Q: What is the target, and where does the binder sit? These are the starting sequences.

Target: MPPKTKSMEQQVKDVITRFQLEMSGHAPTKVTVTLDQATLIVTLIDALSPVEVTLSQTETGAAQVQEYHNRLFMCSLPALREELQRVTGVAIQDAAVEFETDNGVVTHTFVNGTVIQLFRLASGIPASKWTGEISSS

Binder: RRRRRRRRRRVKRELISFIESYLNLLLSLIDRRSSENGNSEKAKKTKEKLEKAVDEFLEVIDDSDGDVKDLYKKNSKVLKELDDIALEFLEN

Computed backbone of the complex, before any changes:
């Protein structure tokens, strides 16, 4: 019998993966999420298309690809905030002093195709809700 | 209502700017590989396909009455198309 529900962690992975594919046209091969207190840490592996990896072989191309992906992330952020709040029940902060940002997030794109995203949540999430077990029955 | 319309208009402008920047990156890549490989006719046709795809996107997104989600979907669709066109040139 298949699992009845996905964990909150898996639902967050699915949201991030869907937004990355919708915005860039290229799905990452792996999305890892970690929740440390109120900080959501997301790592996307192979988030650049083969064309973008090729463009990144020069210093100028790398800078342009990195800026492009950062801009795409920021354009998607209002919708992403809404969906992450729907899944977790917790808002992303409007600003985060810890990140020195006025939107509560940080993103960075590496030339090897790894993307890091940080989200400062309004509150932490209990581990039992985050990892939720499927084996109750 | 006016906030929603202003946000949509800002997102549209930002997406257009991103697509135009991405096109310029692809055109430069095609030119560099064409110079290295001596395939100028194929490169010319590929660049024309890329430019045409962006022109069509600009017309579609300019006329769009959809919400911000629709703008993101249109942007993703053209990005996929641009990548496919460029990849075909790079693999052949």
């Amino acid at each position: 019998m298949p699992p009845k529900t996905k964990s909150m962690e898996q639902q967050v992975k699915d949201v991030i993966t869907r937004f990355q594919l919708e915005m860039s046209g290229h799905a990452p091969t792996k999305v890892t999420v970690t929740l440390d207190q109120a900080t959501l840490i997301v790592t996307l592996i192979d988030a650049l298309s083969p064309v973008e990896v090729t463009l990144s072989q020069t210093e100028t191309g790398a800078a342009q690809v990195q800026e492009y992906h950062n801009r795409l992330f920021m354009c998607s952020l209002p919708a992403l905030r809404e969906e992450l709040q729907r899944v977790t029940g917790v808002a992303i902060q409007d600003a985060a002093v810890e990140f020195e940002t006025d939107n509560g997030v940080v993103t960075h794109t590496f030339v090897n195709g790894t993307v890091i995203q940080l989200f400062r949540l309004a509150s932490g999430i209990p581990a039992s809700k985050w990892t939720g077990e499927i084996s109750s029955s | 209502r006016r906030r929603r319309r202003r946000r949509r208009r800002r997102v549209k402008r930002e997406l257009i700017s991103f697509i135009e920047s991405y096109l310029n990156l692809l055109l430069s890549l095609i030119d560099r590989r064409s110079s290295e490989n001596g395939n100028s006719e194929k490169a010319k046709k590929t660049k024309e396909k890329l430019e045409k795809a962006v022109d069509e996107f600009l017309e579609v997104i300019d006329d769009s009455d959809g919400d911000v989600k629709d703008l993101y979907k249109k942007n993703s669709k053209v990005l996929k198309e641009l990548d496919d066109i460029a990849l075909e040139f790079l693999e052949n």

A: The target is an MpsC domain-containing protein from Planctopirus, or possibly one domain of it. The site is mostly helical and includes target residues Leu21 to Gly25, Ser49 to Thr58, and a helix face bearing Gln64, Tyr68, Arg71, Leu72 and Cys75. The 92-residue minibinder meets it with helices 1 and 3. All structures and outcomes here are computed rather than measured, so real binding may differ.

Q: The first candidate is Arg7Lys + Tyr72Glu + Ser76Gly. What happens?

A: Predicted binding is essentially unchanged, so the starting sequence remains the working design. On helix 3, binder Tyr72 lies against target Met23 and Cys75 and hydrogen-bonds to the latter's backbone; glutamate instead puts a negative charge near target Glu22. Glycine gives up binder Ser76's hydrogen bonds to the backbone of target Leu21 and Glu22. Binder position 7, on helix 1, only grazes the target either way. The contacts don't explain why these losses are tolerated.

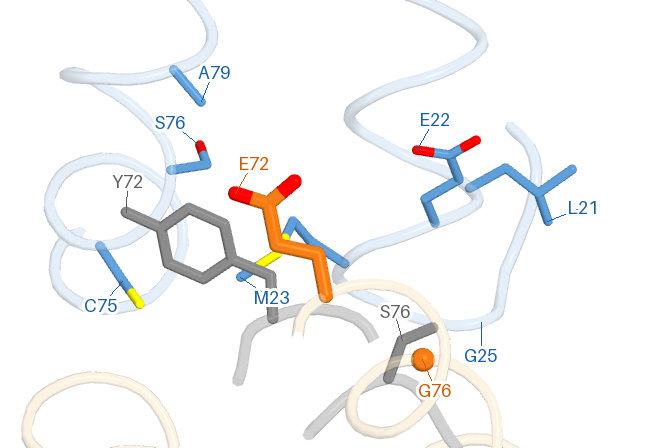
Tyr72Glu + Ser76Gly, with old side chains gray, new ones orange, and target residues including Glu22, Met23 and Cys75 blue. Each close-up shows one of several predicted models, with close polar atoms joined by dashes; the discussion ignores those that don't recur across predictions.

Q: What about Phe18Leu + Tyr22Lys?

A: Predicted affinity is much higher, and this becomes the working design. Both positions are on helix 1. Binder Leu18 fits against target Arg71, Leu72 and Cys75, as phenylalanine does, with less bulk. Binder Lys22 keeps the contact with target Tyr68 and adds a salt bridge to target Glu52. Elsewhere, binder Ser28 gains a hydrogen bond to target Gln64, while helix 3 loses some to the target backbone. Better fit, charge pairing or both may be responsible.

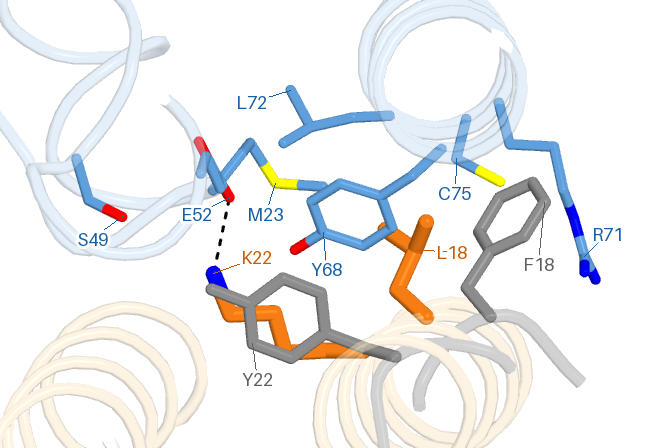
Phe18Leu + Tyr22Lys beside target Glu52, Tyr68, Arg71, Leu72 and Cys75.

Q: And Lys22Phe + Ser76Tyr?

A: The pair is predicted to weaken binding greatly. Binder Phe22 touches target Glu52 but cannot pair with its charge, and it loses target Tyr68. Binder Tyr76 rests on target Gly25, giving up serine's hydrogen bond to the backbone of target Leu21. Either lost polar interaction could matter, and neither mutation is kept.

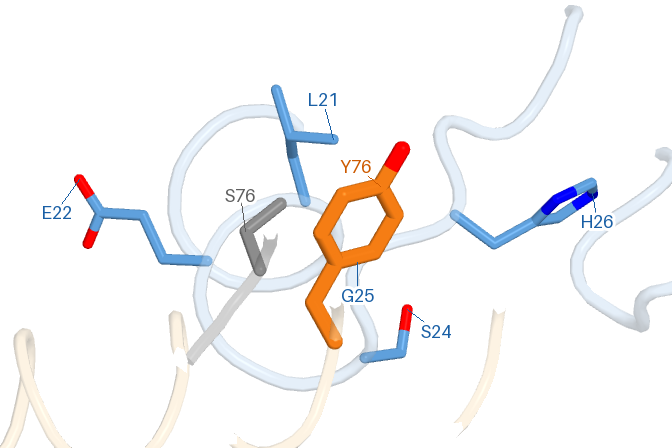
Ser76Tyr near target Leu21, Glu22 and Gly25.

Q: How does Lys22Tyr + Asn37Thr fare?

A: Predicted affinity is about the same, and the working design stands. Binder Tyr22 contacts target Glu52 and Tyr68 without the salt bridge, while binder position 37 makes no lasting contact before or after. This hints that the earlier gain owes more to Leu18 than to Lys22, although the accompanying mutation leaves some doubt.

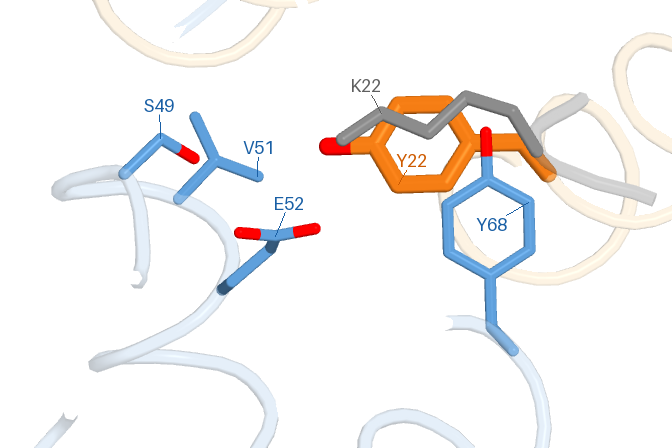
Lys22Tyr beside target Glu52 and Tyr68.

Q: What does Ser76Tyr + Asp83Thr + Ala86Trp do?

A: It is computed to be strongly unfavorable and is dropped. In the working design, binder Ser76 bonds to the backbone of target Leu21, binder Asp83 hydrogen-bonds to target Ser49, and binder Ala86 sits against target Val51. Large rings may crowd this face of helix 3, but the candidate cannot be placed reliably on the target, so its contacts are unknown.

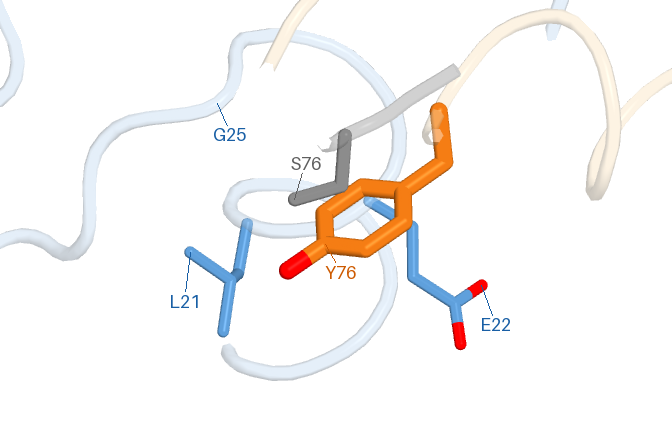
Ser76Tyr with target Leu21, Glu22 and Gly25.

Q: What comes of Leu15Asn + Leu79Asn?

A: Predicted binding is sharply reduced, so both leucines stay. Binder position 15 loses its contact with target Met23. Binder Asn79 remains against target Ser24 and adds hydrogen bonds to target Tyr68 and the backbone of target Met23. These apparently fail to repay the lost hydrophobic contact, perhaps because an amide must shed water to form them.

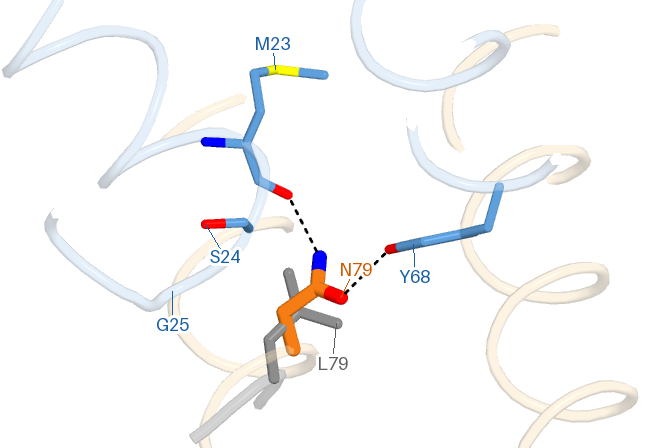
Leu79Asn among target Met23, Ser24, Gly25 and Tyr68.

Q: And Leu25Phe + Arg33His?

A: Predicted affinity is lower, and the pair is set aside. Binder Leu25, on helix 1, nestles among target Leu55, Gln64, Val65 and Tyr68. Phenylalanine misses target Val65, suggesting that a flat ring fits less well. Binder His33 also loses arginine's glancing contact with target Thr54 and Gln57.

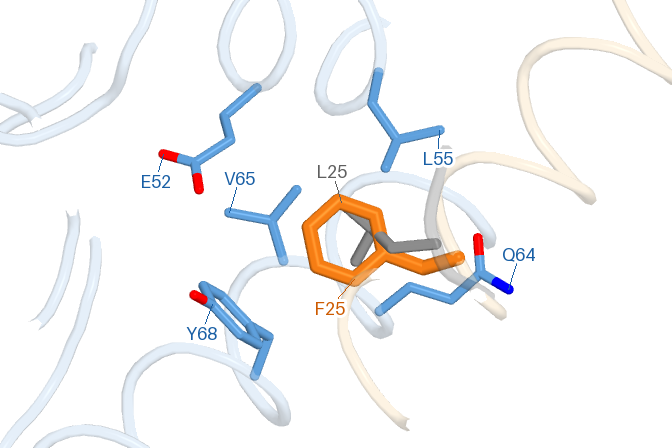
Leu25Phe among target Leu55, Gln64, Val65 and Tyr68.

Q: What is the result of Leu18Gln + Leu25Asp?

A: This candidate is predicted to weaken binding substantially and is not kept. Binder Gln18 hydrogen-bonds to the backbone of target Arg71 but leaves target Leu72 and Cys75. Binder Asp25 retains only target Leu55. Polar side chains probably cover these largely nonpolar patches poorly.

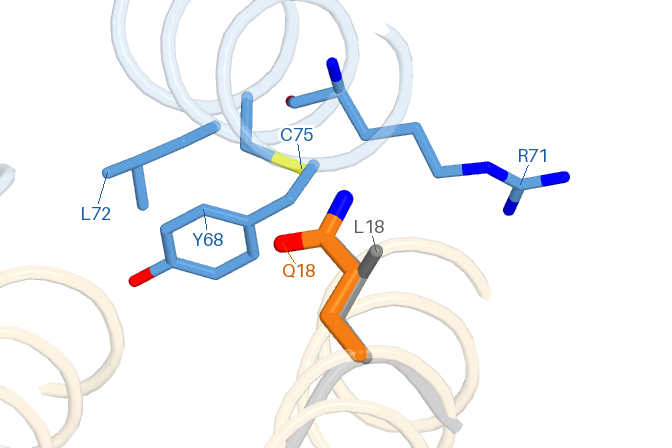
Leu18Gln near target Arg71, Leu72 and Cys75, with the old binder laid onto the new pose.

Q: How about Arg7Glu + Leu25Tyr + Ser76Glu?

A: Predicted affinity is far lower, leaving the working design in place. Binder Tyr25, like phenylalanine, misses target Val65, and binder Glu7 brings a like charge near target Glu82. Binder Glu76 lies along target Leu21 and Glu22, with a backbone-to-backbone hydrogen bond to the latter. Poor fit and repulsion are both plausible causes.

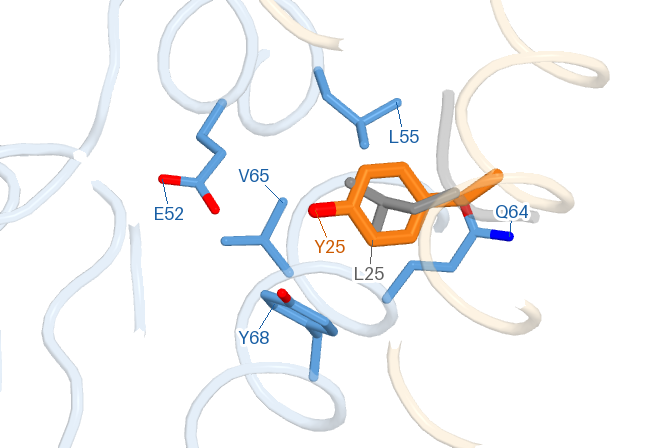
Leu25Tyr among target Leu55, Gln64, Val65 and Tyr68.

Q: What happens with Leu29Gln + Asp83Pro?

A: The combination is computed to be very unfavorable and is discarded. It replaces the binder leucine touching target Leu55 and the aspartate bonded to target Ser49. Proline may also distort helix 3, since it lacks the backbone hydrogen a helix needs. No dependable pose emerges to show which matters.

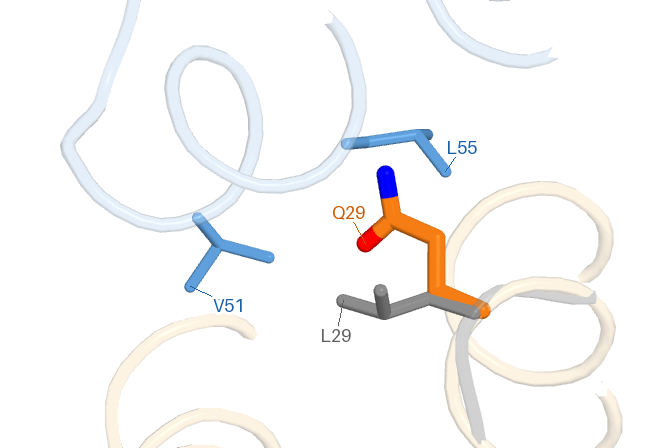
Leu29Gln near target Val51 and Leu55, with the variant laid onto the earlier design's pose.

Q: And Glu20Arg + Ser76Lys?

A: Predicted binding is improved, making this the working design. Binder Lys76 trades serine's hydrogen bond for contact along target Leu21 and Glu22. Binder position 20, on helix 1, has no stable target contact in either form. Added positive charge may suit the site's glutamates, but neither new residue forms a salt bridge with the target, and the credit cannot be divided.

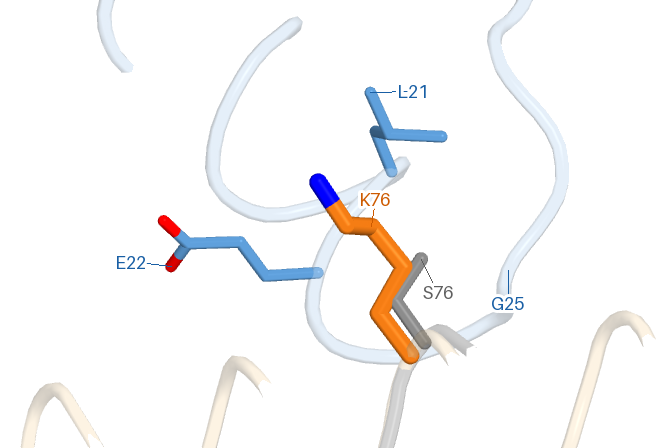
Ser76Lys beside target Leu21, Glu22 and Gly25.

Q: What does Leu25Arg + Asp83Asn give?

A: Much lower predicted affinity, so neither is carried forward. Arginine puts a charge where binder Leu25 meets target Leu55, Val65 and Tyr68, and asparagine neutralizes the partner of target Ser49. Burying that charge could be costly, though the pose is too uncertain to tell.

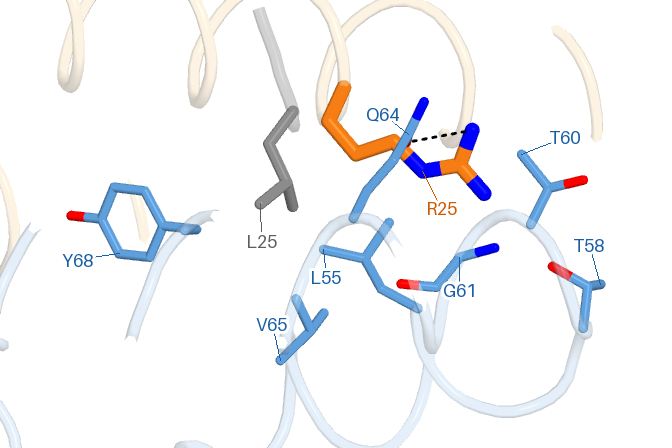
Leu25Arg with target Leu55, Gln64, Val65 and Tyr68.

Q: How does Lys22Tyr + Arg32Leu compare?

A: Predicted binding is greatly reduced, and the working design holds. Binder Tyr22 loses the salt bridge to target Glu52 and hydrogen-bonds to target Ser49, while binder Asp83 loses its own bond to that serine, which suggests competition. Binder Ala86 also leaves target Val51. Farther along helix 1, binder Leu32 cannot replace arginine's hydrogen bond to target Thr58.

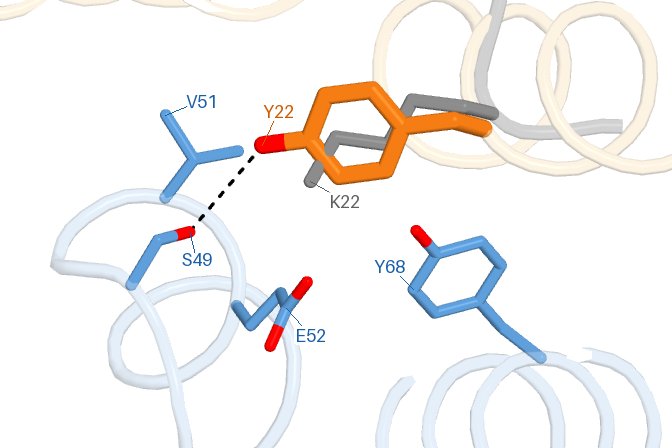
Lys22Tyr near target Ser49, Val51, Glu52 and Tyr68.

Q: What about Leu18Ile + Ser21Asp + Tyr72Phe?

A: Together they are predicted to strengthen binding, and all enter the working design. Binder Asp21 turns serine's hydrogen bond with target Arg71 into a salt bridge, and binder Glu14 now pairs with that arginine too. Binder Ile18 keeps target Arg71 and Leu72 while exchanging target Cys75 for Tyr68. Binder Phe72 shifts from target Glu22 and Met23 to target Cys75 and Ser76. Charge pairing is a plausible explanation, but the repacking may contribute too.

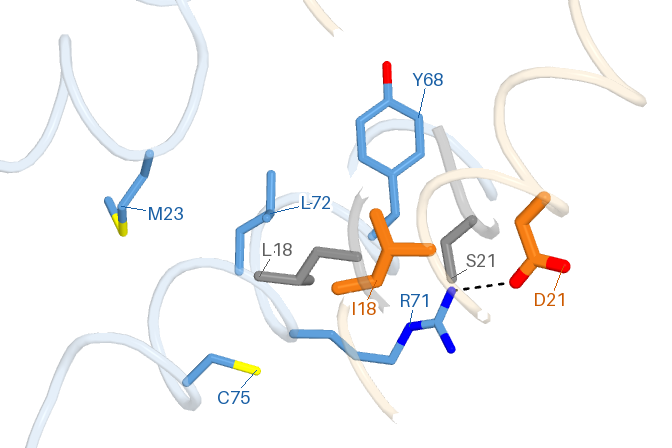
Leu18Ile + Ser21Asp beside target Tyr68, Arg71, Leu72 and Cys75.

Q: And Lys22Tyr + Leu25Arg?

A: That pair is computed to be highly unfavorable and is left out. Binder Tyr22 keeps target Tyr68 but loses target Glu52. Binder Arg25 hydrogen-bonds to target Gln64 while abandoning target Leu55 and Tyr68, consistent with this patch preferring a nonpolar side chain.

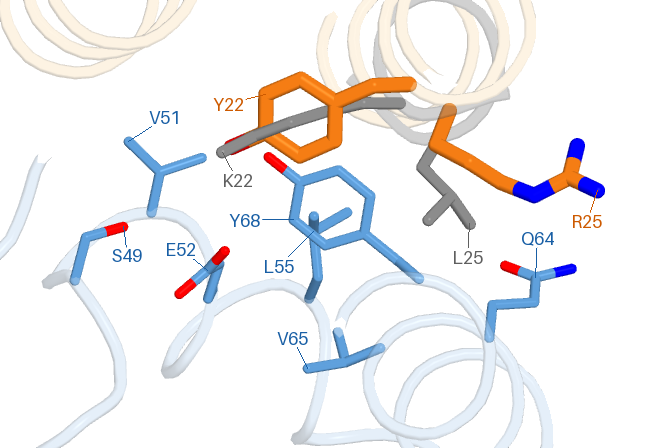
Lys22Tyr + Leu25Arg with target Glu52, Leu55, Gln64 and Tyr68.

Q: What happens with Lys22Tyr + Lys69Ser?

A: Predicted binding is reduced, so both lysines stay. Binder Tyr22 touches target Glu52 and Tyr68 without a salt bridge, and binder position 69, on helix 3, makes no persistent contact either way. The lost bridge may matter here, but tyrosine is tolerated in an earlier candidate, so the surrounding sequence or an indirect effect of Lys69Ser could be involved.

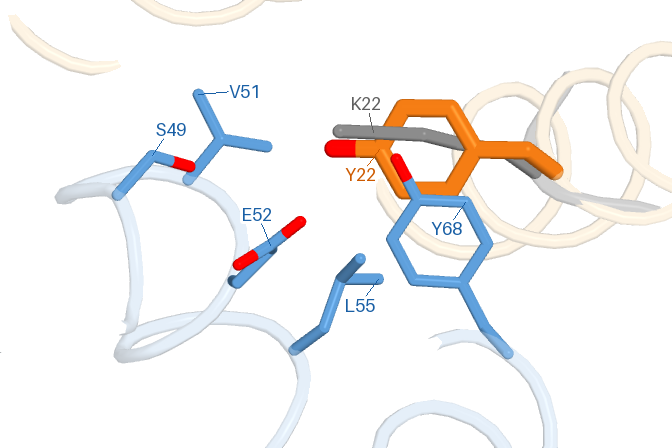
Lys22Tyr beside target Glu52, Leu55 and Tyr68.

Q: Which design is best overall?

A: The working design reached with Leu18Ile + Ser21Asp + Tyr72Phe: RRRRRRRRRRVKRELISIIRDKLNLLLSLIDRRSSENGNSEKAKKTKEKLEKAVDEFLEVIDDSDGDVKDLFKKNKKVLKELDDIALEFLEN

It differs from the start by Phe18Ile + Glu20Arg + Ser21Asp + Tyr22Lys + Tyr72Phe + Ser76Lys. Its predicted affinity is much higher, and its interface is modelled with confidence.

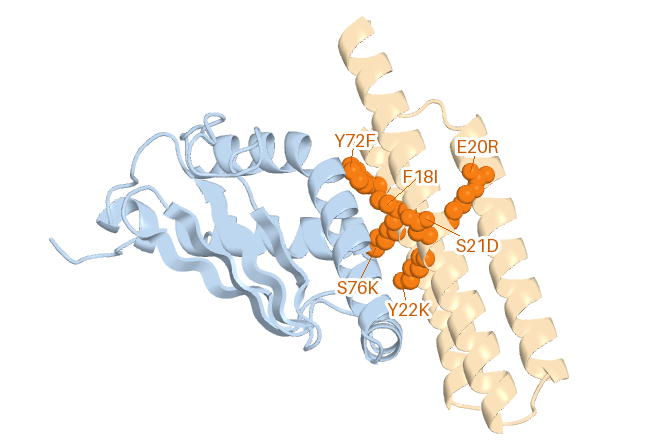
The final complex, with the target pale blue, the binder pale orange, and side chains that differ from the start as orange spheres.

Q: So what does this target want from a binder?

A: The predictions favor an aliphatic strip on helix 1: leucine or isoleucine at binder position 18 against target Arg71 and Leu72, leucine at 25 between target Leu55 and Tyr68, and leucine at 29 beside target Leu55. Around it they favor complementary charges, with binder Glu14 and Asp21 facing target Arg71 and, less decisively, binder Lys22 facing target Glu52.

On helix 3, the favored arrangement has binder Phe72 at target Cys75, binder Lys76 along target Leu21 and Glu22, and binder Leu79 at target Ser24. Binder Asp83 hydrogen-bonds to target Ser49, while binder Ala86 and Leu87 cover target Val51.

The predictions disfavor candidates with aromatic or charged residues at binder position 25, polar replacements at 15, 18, 29 or 79, tyrosine at 76, or substitutions for Asp83. These mutations all come in combinations, so each individual preference is an inference. Across the candidates, a new hydrogen bond does not appear to make up for lost hydrophobic contact.